# Mutations in an antibody Fv against the Arf-GAP domain of AGD2

Target, the Arf-GAP domain of Arabidopsis thaliana ADP-ribosylation factor GTPase-activating protein AGD2: DDVLTILREIPGNNTCAECNAPDPDWASLNLGVLMCIECSGVHRNLGVHISKVRSLTLDVKVWEPTILDLFRNLGNGYCNSVWEELLHHLDDDSEKGSTDTLASVSKPSSEDWFTLKEKYINGKYLEKALVVKDEREA

Starting Fv: VH: QVQLVQSGAEVKKPGASVKVSCKASGYSFTGLWLHWVRQAPGQGLEWMGYINLKNGETKYNEKFRGKATMTSDTSASTAYMELSSLRSDDTAVYYCARTESYYFDLDYWGQGTTVTVSS VL: DIVMTQSPSTLSASVGDRVTITCKASQDIDRLLAWYQQKPGKAPKLLISDADILQSGVPSRFSGSGSGTEFTLTISSLQPDDFATYFCQQGTLYGPTFGQGTKLEIK

Predicted structure:
């Protein structure tokens, strides 16, 4: 089986982690997600300590069995349950009128401008804006 | 086979404007980003900006903001760059280029358009 | 802006020589570095992407290495066709920037 087939069958990996574009062929080795080429471009600017971007098709040497096993335990579905947890809470509470902080961050679609994808991805991973924090509200 | 074919050489006087074209052929626009790069005589390469050929989104190197205007005609598979208020230091070869494989790695280049600005 | 500094600016060598060209980035760019070859009157040609991935049709005597801030292009045995100017380029969202170039001349 080729790397693309193996990785795309993991739950959530049939679409880009960031914009839901179909058939992602780029990955972040340390975040454990798959993404489209446009979103991979934004990830490259996060820095390697946050996201190590590799191609599923062009970086063939990186996809050794241990890396594939790691991805079988991660993938877009699981990773986004953590990184985008507050989006799921916003869907549940959409009629309550959430704070402006959360309302300013919406997940882009594949058709959105590159700059919107950039703002979303920076907010998600640099600012950790969508992660549930242990901090209690005042 | 992907090809980028640019318009021919231009000789202009200071203060004029010029519009360079770049026509893509051999593929539909599978790479969405078309870049413009200039090279002054005997000098290195300088990125000017890009245009997204699907939706028209542009980004300019700040050095060229107000000097260059990038547009496109998707139906003709053609990108354009207009340079305004030309000065002698705008004399350069202007390339269009695109990427297929890695974001911003420019694997397809036009043949270049020489713009000469002299009094 | 990320500044890319190449060395040397000019390199004289003979057919058959092994040559190395160095590129330094002003900040960590991971593996986001490309190498281009340019002959007089011609457009640049992409040789290597992502620091060490050889492009289709490029001879195997070309190789790239490095990550972070220091990168090298190596030509293991120079051929007459290899005398040209070489540029490195970083490819980040902030806009690609190029090294100033290294002219490889026949000795």
């Amino acid at each position: 089986d080729d790397v693309l087939t193996i990785l795309r069958e993991i739950p959530g990996n049939n679409t880009c982690a960031e914009c839901n574009a179909p058939d992602p062929d780029w990955a972040s080795l340390n975040l454990g997600v798959l993404m489209c080429i446009e979103c991979s471009g934004v990830h490259r600017n996060l820095g390697v300590h946050i996201s190590k971007v590799r191609s599923l098709t062009l970086d063939v040497k990186v996809w050794e069995p241990t890396i594939l096993d790691l991805f079988r335990n991660l993938g877009n579905g699981y990773c986004n349950s953590v990184w985008e947890e507050l989006l799921h809470h916003l869907d549940d509470d959409s009629e309550k009128g959430s704070t402006d902080t959360l309302a300013s961050v919406s997940k882009p679609s594949s058709e959105d401008w590159f700059t919107l994808k950039e703002k979303y991805i920076n907010g998600k991973y640099l600012e950790k804006a969508l992660v549930v924090k242990d901090e209690r509200e005042a | 086979q992907v090809q980028l074919v640019q318009s021919g050489a231009e000789v202009k006087k200071p203060g004029a404007s010029v519009k360079v074209s770049c026509k893509a052929s051999g593929y539909s626009f599978t790479g969405l980003w078309l870049h413009w790069v200039r090279q002054a005589p005997g000098q290195g390469l300088e990125w000017m900006g890009y245009i997204n050929l699907k939706n028209g989104e542009t980004k300019y190197n700040e050095k060229f903001r107000g000097k260059a205007t990038m547009t496109s005609d998707t139906s003709a598979s053609t990108a354009y760059m207009e340079l305004s208020s030309l000065r002698s230091d705008d004399t350069a070869v202007y390339y269009c280029a695109r990427t297929e494989s890695y974001y911003f790695d420019l694997d397809y280049w036009g043949q270049g358009t020489t713009v000469t600005v002299s009094s | 802006d990320i500044v890319m500094t190449q060395s040397p600016s000019t390199l004289s060598a003979s057919v058959g020589d092994r040559v190395t060209i160095t590129c330094k980035a002003s900040q960590d760019i991971d593996r986001l570095l490309a190498w281009y070859q340019q002959k007089p009157g011609k457009a640049p040609k992409l040789l290597i992407s992502d620091a060490d991935i050889l492009q289709s049709g490029v001879p195997s005597r070309f190789s790239g290495s490095g990550s972070g801030t220091e990168f090298t292009l190596t030509i293991s045995s120079l051929q007459p066709d290899d005398f040209a100017t070489y540029f490195c380029q970083q490819g980040t969202l902030y806009g690609p920037t190029f090294g100033q170039g290294t002219k490889l001349e026949i000795k």

The site on AGD2 centres on a helical stretch from Ile37 to Asn45, which includes Arg44. Around it lie the strand residues Trp26 and Val53 to Ser55, the loop residues Val48 and Leu58, and a segment from Ser110 to Glu118 that presents Phe114. Numbering is sequential along each chain and follows no antibody scheme.

Every structure and outcome here is computed from a predicted complex, and none is measured. Each step mutates the incumbent, the best design so far, and is compared with it.

## Step 1: light-chain D30Q

Light-chain D30Q leaves the predicted hold on the target looser than that of the starting Fv. In CDR-L1, Asp30 rests against target Val48 and forms a salt bridge with Arg54. Glutamine is polar but uncharged, so losing the carboxylate may be the cost. The variant cannot be placed reliably enough to confirm this.

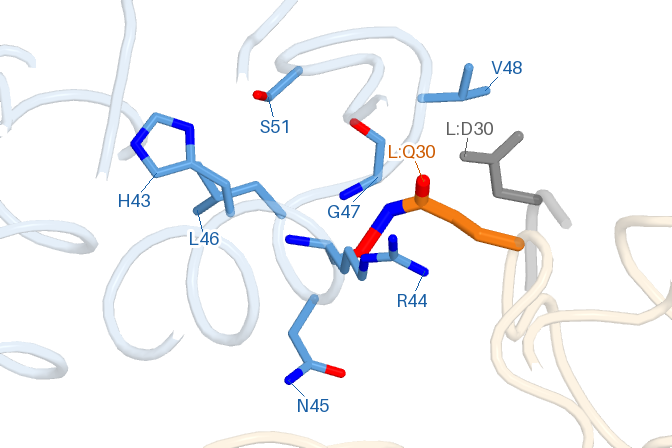
Light-chain D30Q, with the old side chain in gray, the new one in orange and target residues, including Arg44, Gly47 and Val48, in blue. The close-ups each come from a single predicted structure, whose polar contacts are dashed; the text counts only contacts that most of the models share.

## Step 2: heavy-chain Y102K/Y103D

Following heavy-chain Y102K/Y103D, the Fv is predicted to bind more weakly. In CDR-H3, Tyr102 lies against target Trp26 and Arg44, and Tyr103 against target Phe114. The variant's pose is uncertain. Charged side chains probably replace this ring packing poorly, although the two mutations cannot be judged separately.

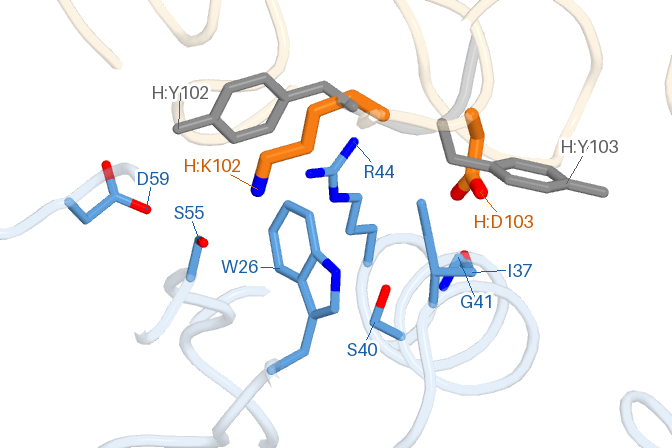
Heavy-chain Y102K/Y103D, laid onto the earlier design's pose, near target Trp26, Ile37 and Arg44.

## Step 3: heavy-chain S101I

The heavy-chain S101I variant, modelled with the target, is seemingly a stronger binder and becomes the incumbent. Ser101 in CDR-H3 only grazes target Trp26, Ile37 and Leu58, whereas isoleucine packs against Trp26 and Leu58. The larger, nonpolar side chain likely covers a hydrophobic patch that serine leaves open.

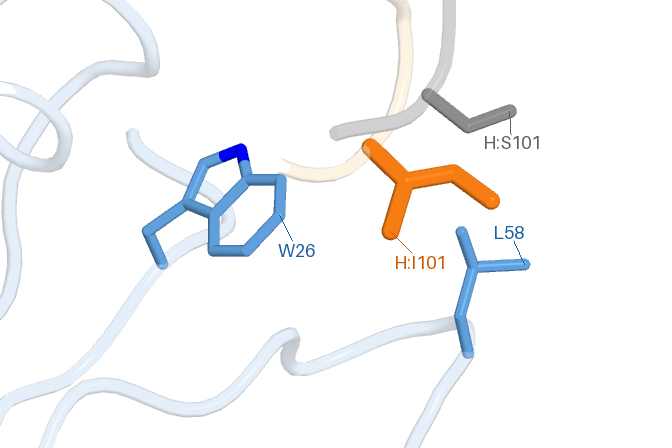
Heavy-chain S101I with target Trp26 and Leu58.

## Step 4: heavy-chain N52G / light-chain D30M

Scoring heavy-chain N52G with light-chain D30M suggests poorer binding. In the incumbent, Asn52 of CDR-H2 brushes target Glu38, while light-chain Asp30 now sits against target Gly47 and hydrogen-bonds to the Val48 backbone. No dependable pose emerges for the variant. Methionine is a poor substitute in that hydrogen bond and glycine may loosen CDR-H2, so either could be responsible.

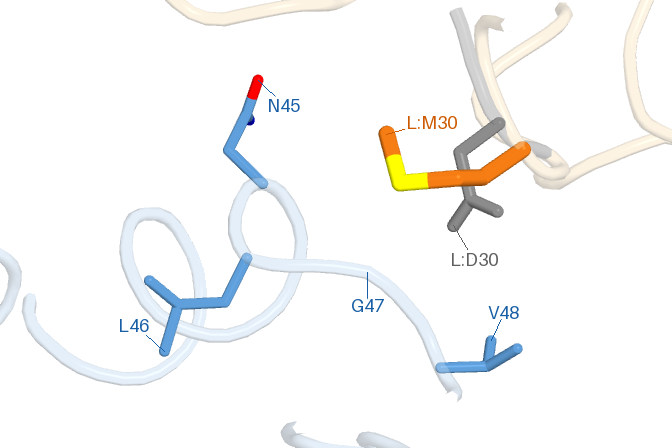
Light-chain D30M beside target Asn45, Gly47 and Val48.

## Step 5: heavy-chain E57L

In the prediction, heavy-chain E57L seems to hurt binding badly. Glu57 in CDR-H2 packs against target Trp113 and Phe114, and hydrogen-bonds to the backbone of Phe114 and Thr115 and to the Thr115 side chain. Leucine's side chain can make none of these bonds, and the variant has no well-defined placement. The carboxylate therefore appears to anchor this side of the interface.

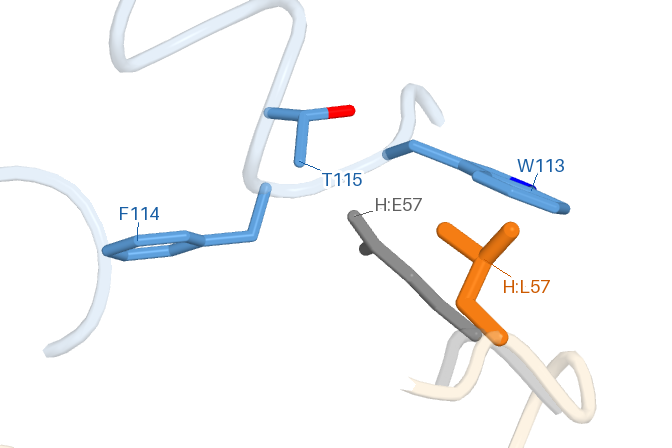
Heavy-chain E57L, laid onto the earlier design's pose, with target Trp113, Phe114 and Thr115.

## Step 6: heavy-chain Y103K

Heavy-chain Y103K leaves the computed hold on the target far looser than the incumbent's. Tyr103 contacts target Gly41 and Phe114, and its backbone hydrogen-bonds to Arg44. Where lysine would sit is unresolved, but a positive charge is plausibly costly on a nonpolar surface so near an arginine.

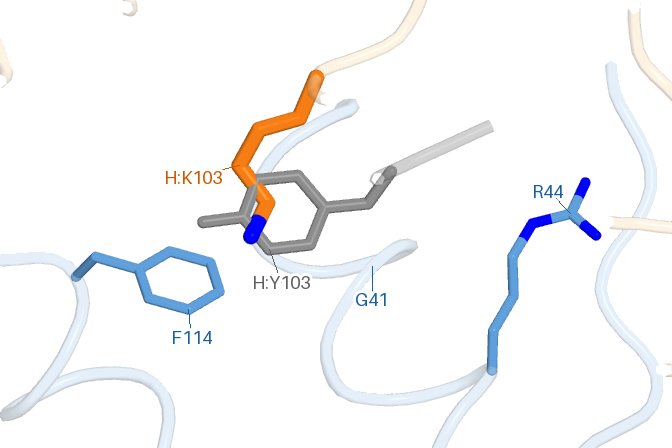
Heavy-chain Y103K with target Gly41, Arg44 and Phe114.

## Step 7: heavy-chain Y102F

Following heavy-chain Y102F, the Fv is expected to bind more weakly. Phenylalanine retains the ring that meets target Trp26 and Arg44, yet the complex is no longer modelled with confidence. This points to a role for the tyrosine hydroxyl, which the incumbent's packing contacts do not explain.

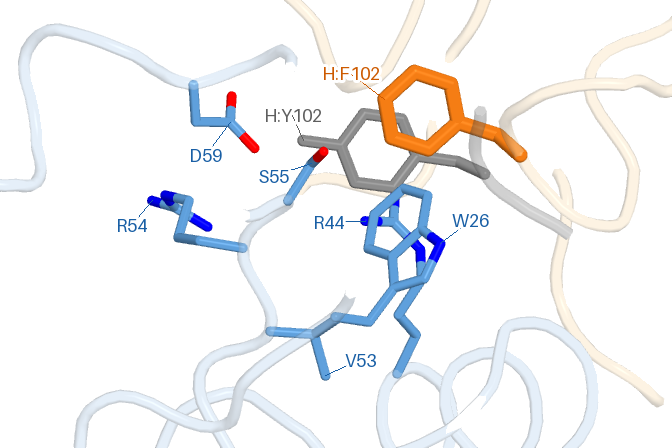
Heavy-chain Y102F near target Trp26, Arg44, Ser55 and Asp59.

## Step 8: heavy-chain D105P / light-chain L32I

Modelled in complex, the variant with heavy-chain D105P and light-chain L32I is seemingly a weaker binder. Asp105 in CDR-H3 forms a salt bridge with target Arg44, and Leu32 in CDR-L1 leans on target Arg44 and Asn45. The new contacts are uncertain. Proline removes the charge and restricts the backbone, which could account for the loss, but this step isolates neither mutation.

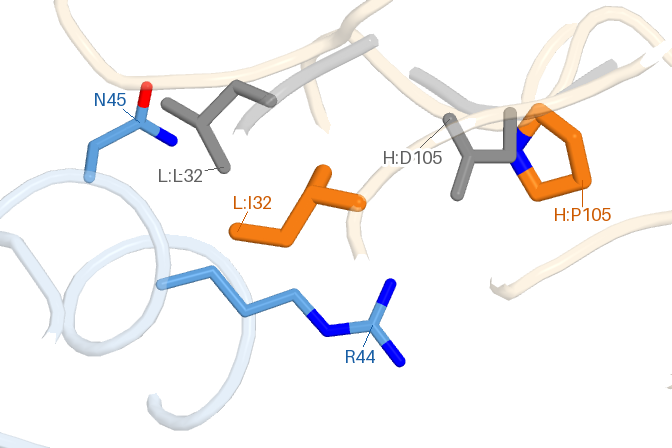
Heavy-chain D105P and light-chain L32I with target Arg44 and Asn45.

## Step 9: heavy-chain K54Y / light-chain G91S

The calculation for heavy-chain K54Y with light-chain G91S suggests poorer binding. Lys54 in CDR-H2 makes a salt bridge with target Glu111, which tyrosine merely skims. Position 91 in CDR-L3 has only marginal contact with target Asn45, as either glycine or serine. The lost charge pair is the more visible change, though serine may also contribute.

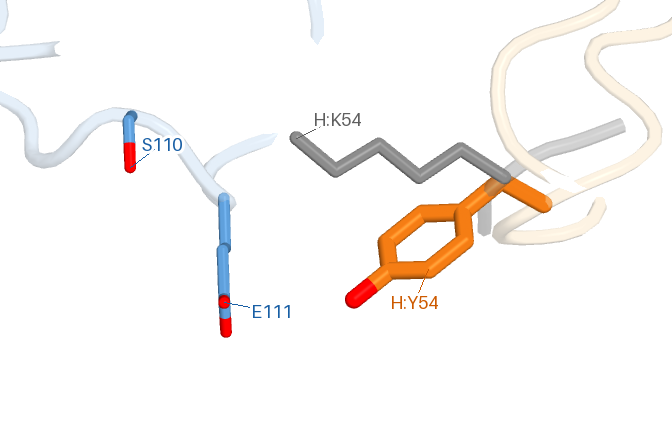
Heavy-chain K54Y with target Ser110 and Glu111.

## Step 10: heavy-chain N52H / light-chain D30L

Heavy-chain N52H with light-chain D30L seems to hurt predicted binding severely. Histidine adds bulk where Asn52 just reaches target Glu38, and leucine cannot reproduce the hydrogen bond from Asp30 to the target's Val48 backbone. Crowding and a lost polar contact are both possible causes, and there is no trustworthy pose to distinguish them.

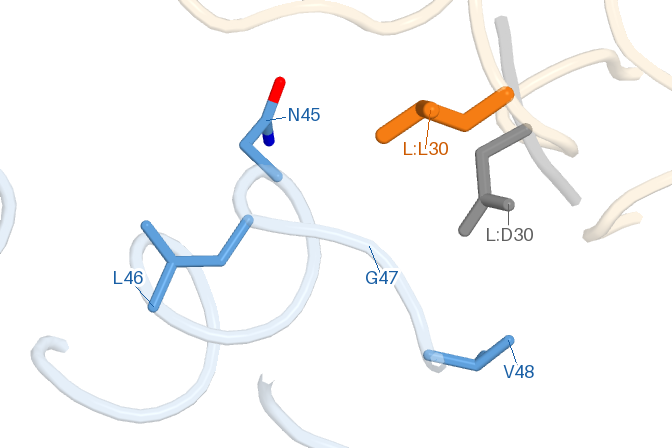
Light-chain D30L beside target Asn45 to Val48.

## Step 11: light-chain D30G/G91L

Light-chain D30G/G91L leaves the modelled grip looser than the incumbent's. Glycine removes the side chain that meets target Gly47 and Val48, while leucine adds one close to target Asn45, where room may be limited. The variant's binding mode is unclear, and either mutation could carry the penalty.

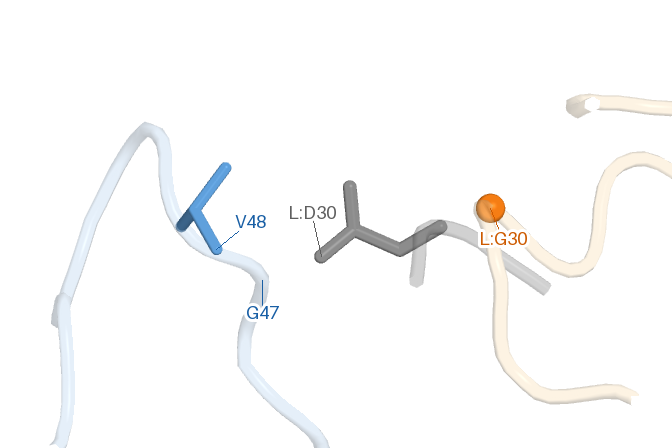
Light-chain D30G with target Gly47 and Val48.

## Step 12: heavy-chain Y103I

Following heavy-chain Y103I, the Fv is predicted to bind more strongly, and the mutation joins S101I in the incumbent. Isoleucine keeps the packing on target Phe114, though this model lacks tyrosine's contacts with Gly41 and Arg44. Taken with the lysine and aspartate variants, this suggests that the position needs hydrophobic character more than a ring.

Contacts also shift elsewhere. Heavy-chain Lys54 moves its salt bridge from target Glu111 to Glu38, packs against Glu111 and hydrogen-bonds to the Ser110 backbone, while heavy-chain Ile101 loses its packing on target Trp26. Part of the gain may thus be indirect.

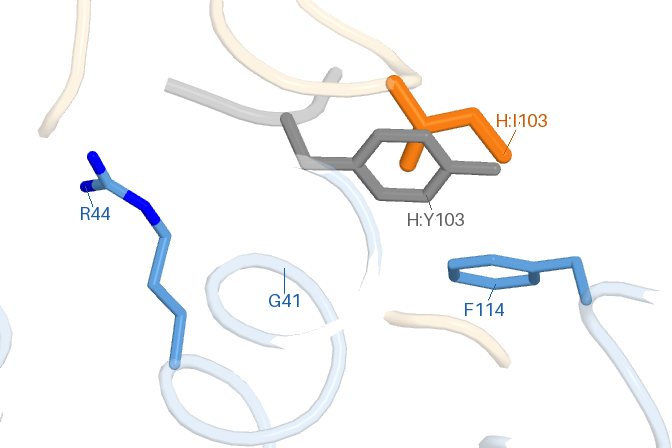
Heavy-chain Y103I with target Gly41, Arg44 and Phe114.

## Step 13: heavy-chain E100R

The modelled heavy-chain E100R variant is seemingly a weaker binder. Both glutamate and arginine at this CDR-H3 position scarcely reach target Ile37, so direct contacts do not explain the result. Farther off, heavy-chain Lys54 loses its hydrogen bond to target Ser110 and its packing on Glu111, although it also escapes the like charge of target Lys117. The charge reversal may act by shifting how the Fv sits.

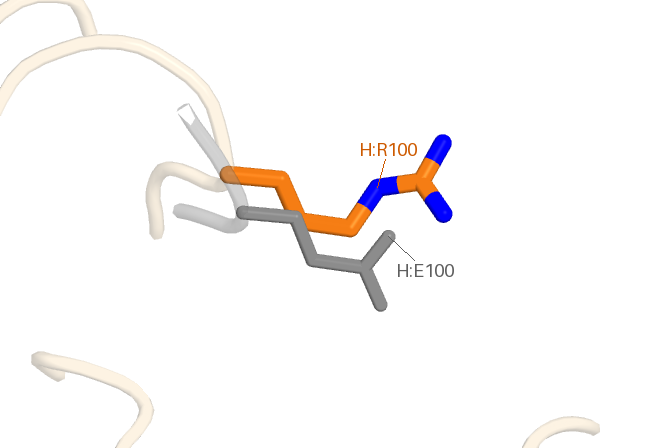
Heavy-chain E100R, with no target residue near enough to be drawn.

## Step 14: light-chain R31Y/L32I

Scoring light-chain R31Y/L32I suggests better binding, and both mutations enter the incumbent. Arg31 in CDR-L1 hardly touches target Val48, whereas tyrosine packs against it and hydrogen-bonds to the Val53 backbone. Ile32 keeps leucine's contact with target Arg44 but not with Asn45. Light-chain Ile53 also gains packing on target Leu58, and light-chain Asp30 loses its contact with target Gly47.

Tyrosine's new contacts may help, as may removing an arginine that lies near target Arg54 in the starting complex. L32I occurs in both a losing and a winning pair, so its own effect is unknown.

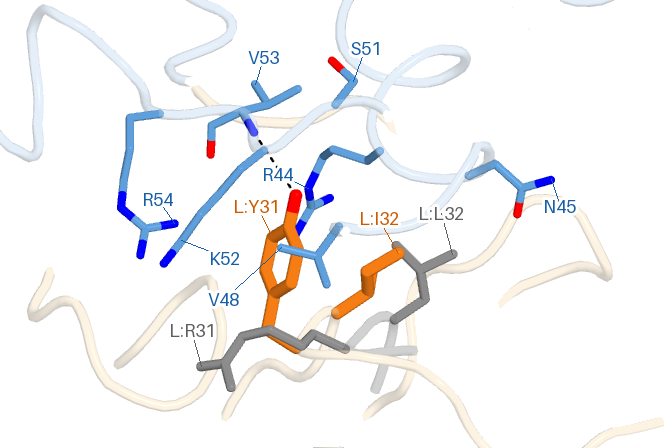
Light-chain R31Y/L32I near target Arg44, Val48, Val53 and Arg54.

## Step 15: light-chain L93F

As computed, light-chain L93F seems to hurt binding. Leu93 in CDR-L3 fits against target Asn45, Phe114 and Glu118, and its backbone hydrogen-bonds to Asn45. Phenylalanine preserves all of this except the Phe114 contact. The flat, rigid ring probably suits this space less well than branched leucine.

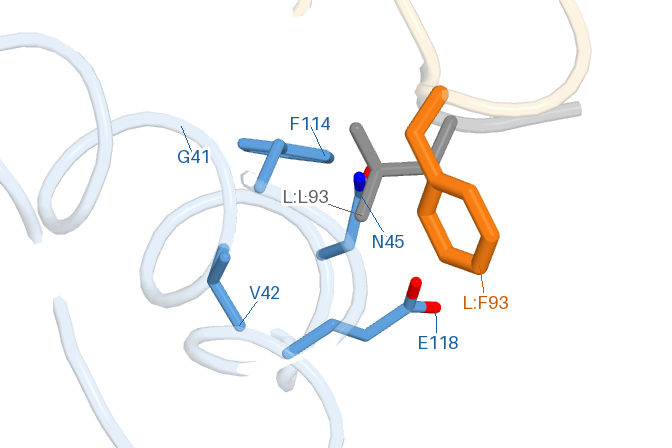
Light-chain L93F near target Asn45, Phe114 and Glu118.

## Step 16: light-chain Y31Q

Light-chain Y31Q leaves the predicted hold about as it was, and the incumbent keeps Tyr31. Glutamine gives up the contacts with target Val48 and Val53 and only brushes Arg44 and Arg54. Heavy-chain Ile101 also loses its packing on target Leu58. Tyrosine's contacts thus appear dispensable, and the gain from R31Y/L32I may owe more to removing arginine, to Ile32, or to both.

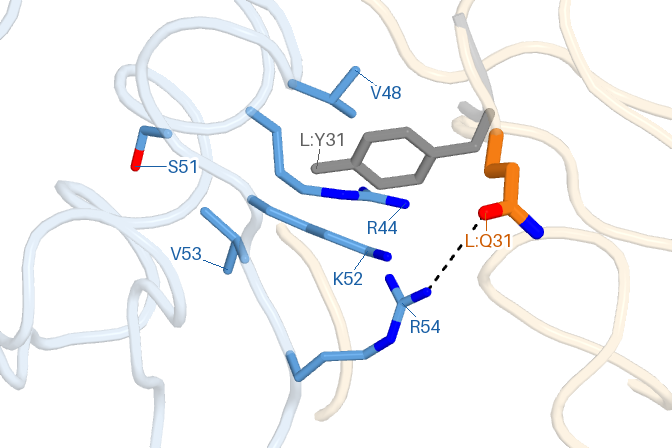
Light-chain Y31Q near target Arg44, Val48, Val53 and Arg54.

## Heavy-chain S101I/Y103I with light-chain R31Y/L32I

The best design of the series carries these four mutations. It is predicted to bind far better than the starting Fv, and its interface is modelled with confidence.

Final Fv: VH: QVQLVQSGAEVKKPGASVKVSCKASGYSFTGLWLHWVRQAPGQGLEWMGYINLKNGETKYNEKFRGKATMTSDTSASTAYMELSSLRSDDTAVYYCARTEIYIFDLDYWGQGTTVTVSS VL: DIVMTQSPSTLSASVGDRVTITCKASQDIDYILAWYQQKPGKAPKLLISDADILQSGVPSRFSGSGSGTEFTLTISSLQPDDFATYFCQQGTLYGPTFGQGTKLEIK

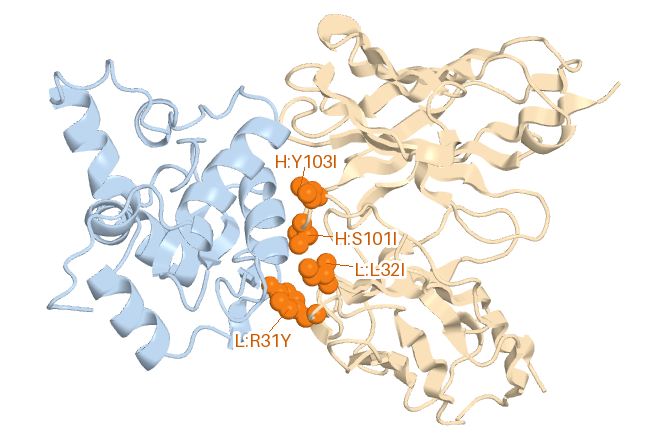
The whole final complex, with the target in pale blue, the Fv in pale orange and the side chains that differ from the start as orange spheres.

## What this target wants from a binder

In CDR-H3, the predictions favor branched hydrophobic side chains on either side of a tyrosine. In the final model, heavy-chain Ile101 meets target Leu58, and heavy-chain Ile103 covers target Ile37, Gly41 and Phe114. Between them, Tyr102 packs against target Trp26 and Arg44 and hydrogen-bonds to the Ser55 backbone, which may be why phenylalanine falls short.

Around this core, they favor charged side chains with specific partners. The clearest cases are heavy-chain Glu57, at the backbone of target Phe114 and Thr115, and light-chain Asp30, at the backbone of target Val48. Keeping heavy-chain Asn52 and Lys54, which both engage target Glu38, also looks preferable, as does keeping heavy-chain Asp105 and light-chain Gly91, but that evidence comes only from paired mutations. Light-chain position 93 does better with leucine than phenylalanine, while position 31 accepts either tyrosine or glutamine.

The predictions disfavor charge at heavy-chain position 103, arginine at heavy-chain position 100, loss of the heavy-chain Tyr102 hydroxyl, and replacing hydrogen-bonding carboxylates with nonpolar side chains. Added hydrophobicity seems to pay where it faces nonpolar target surface and sacrifices no polar anchor.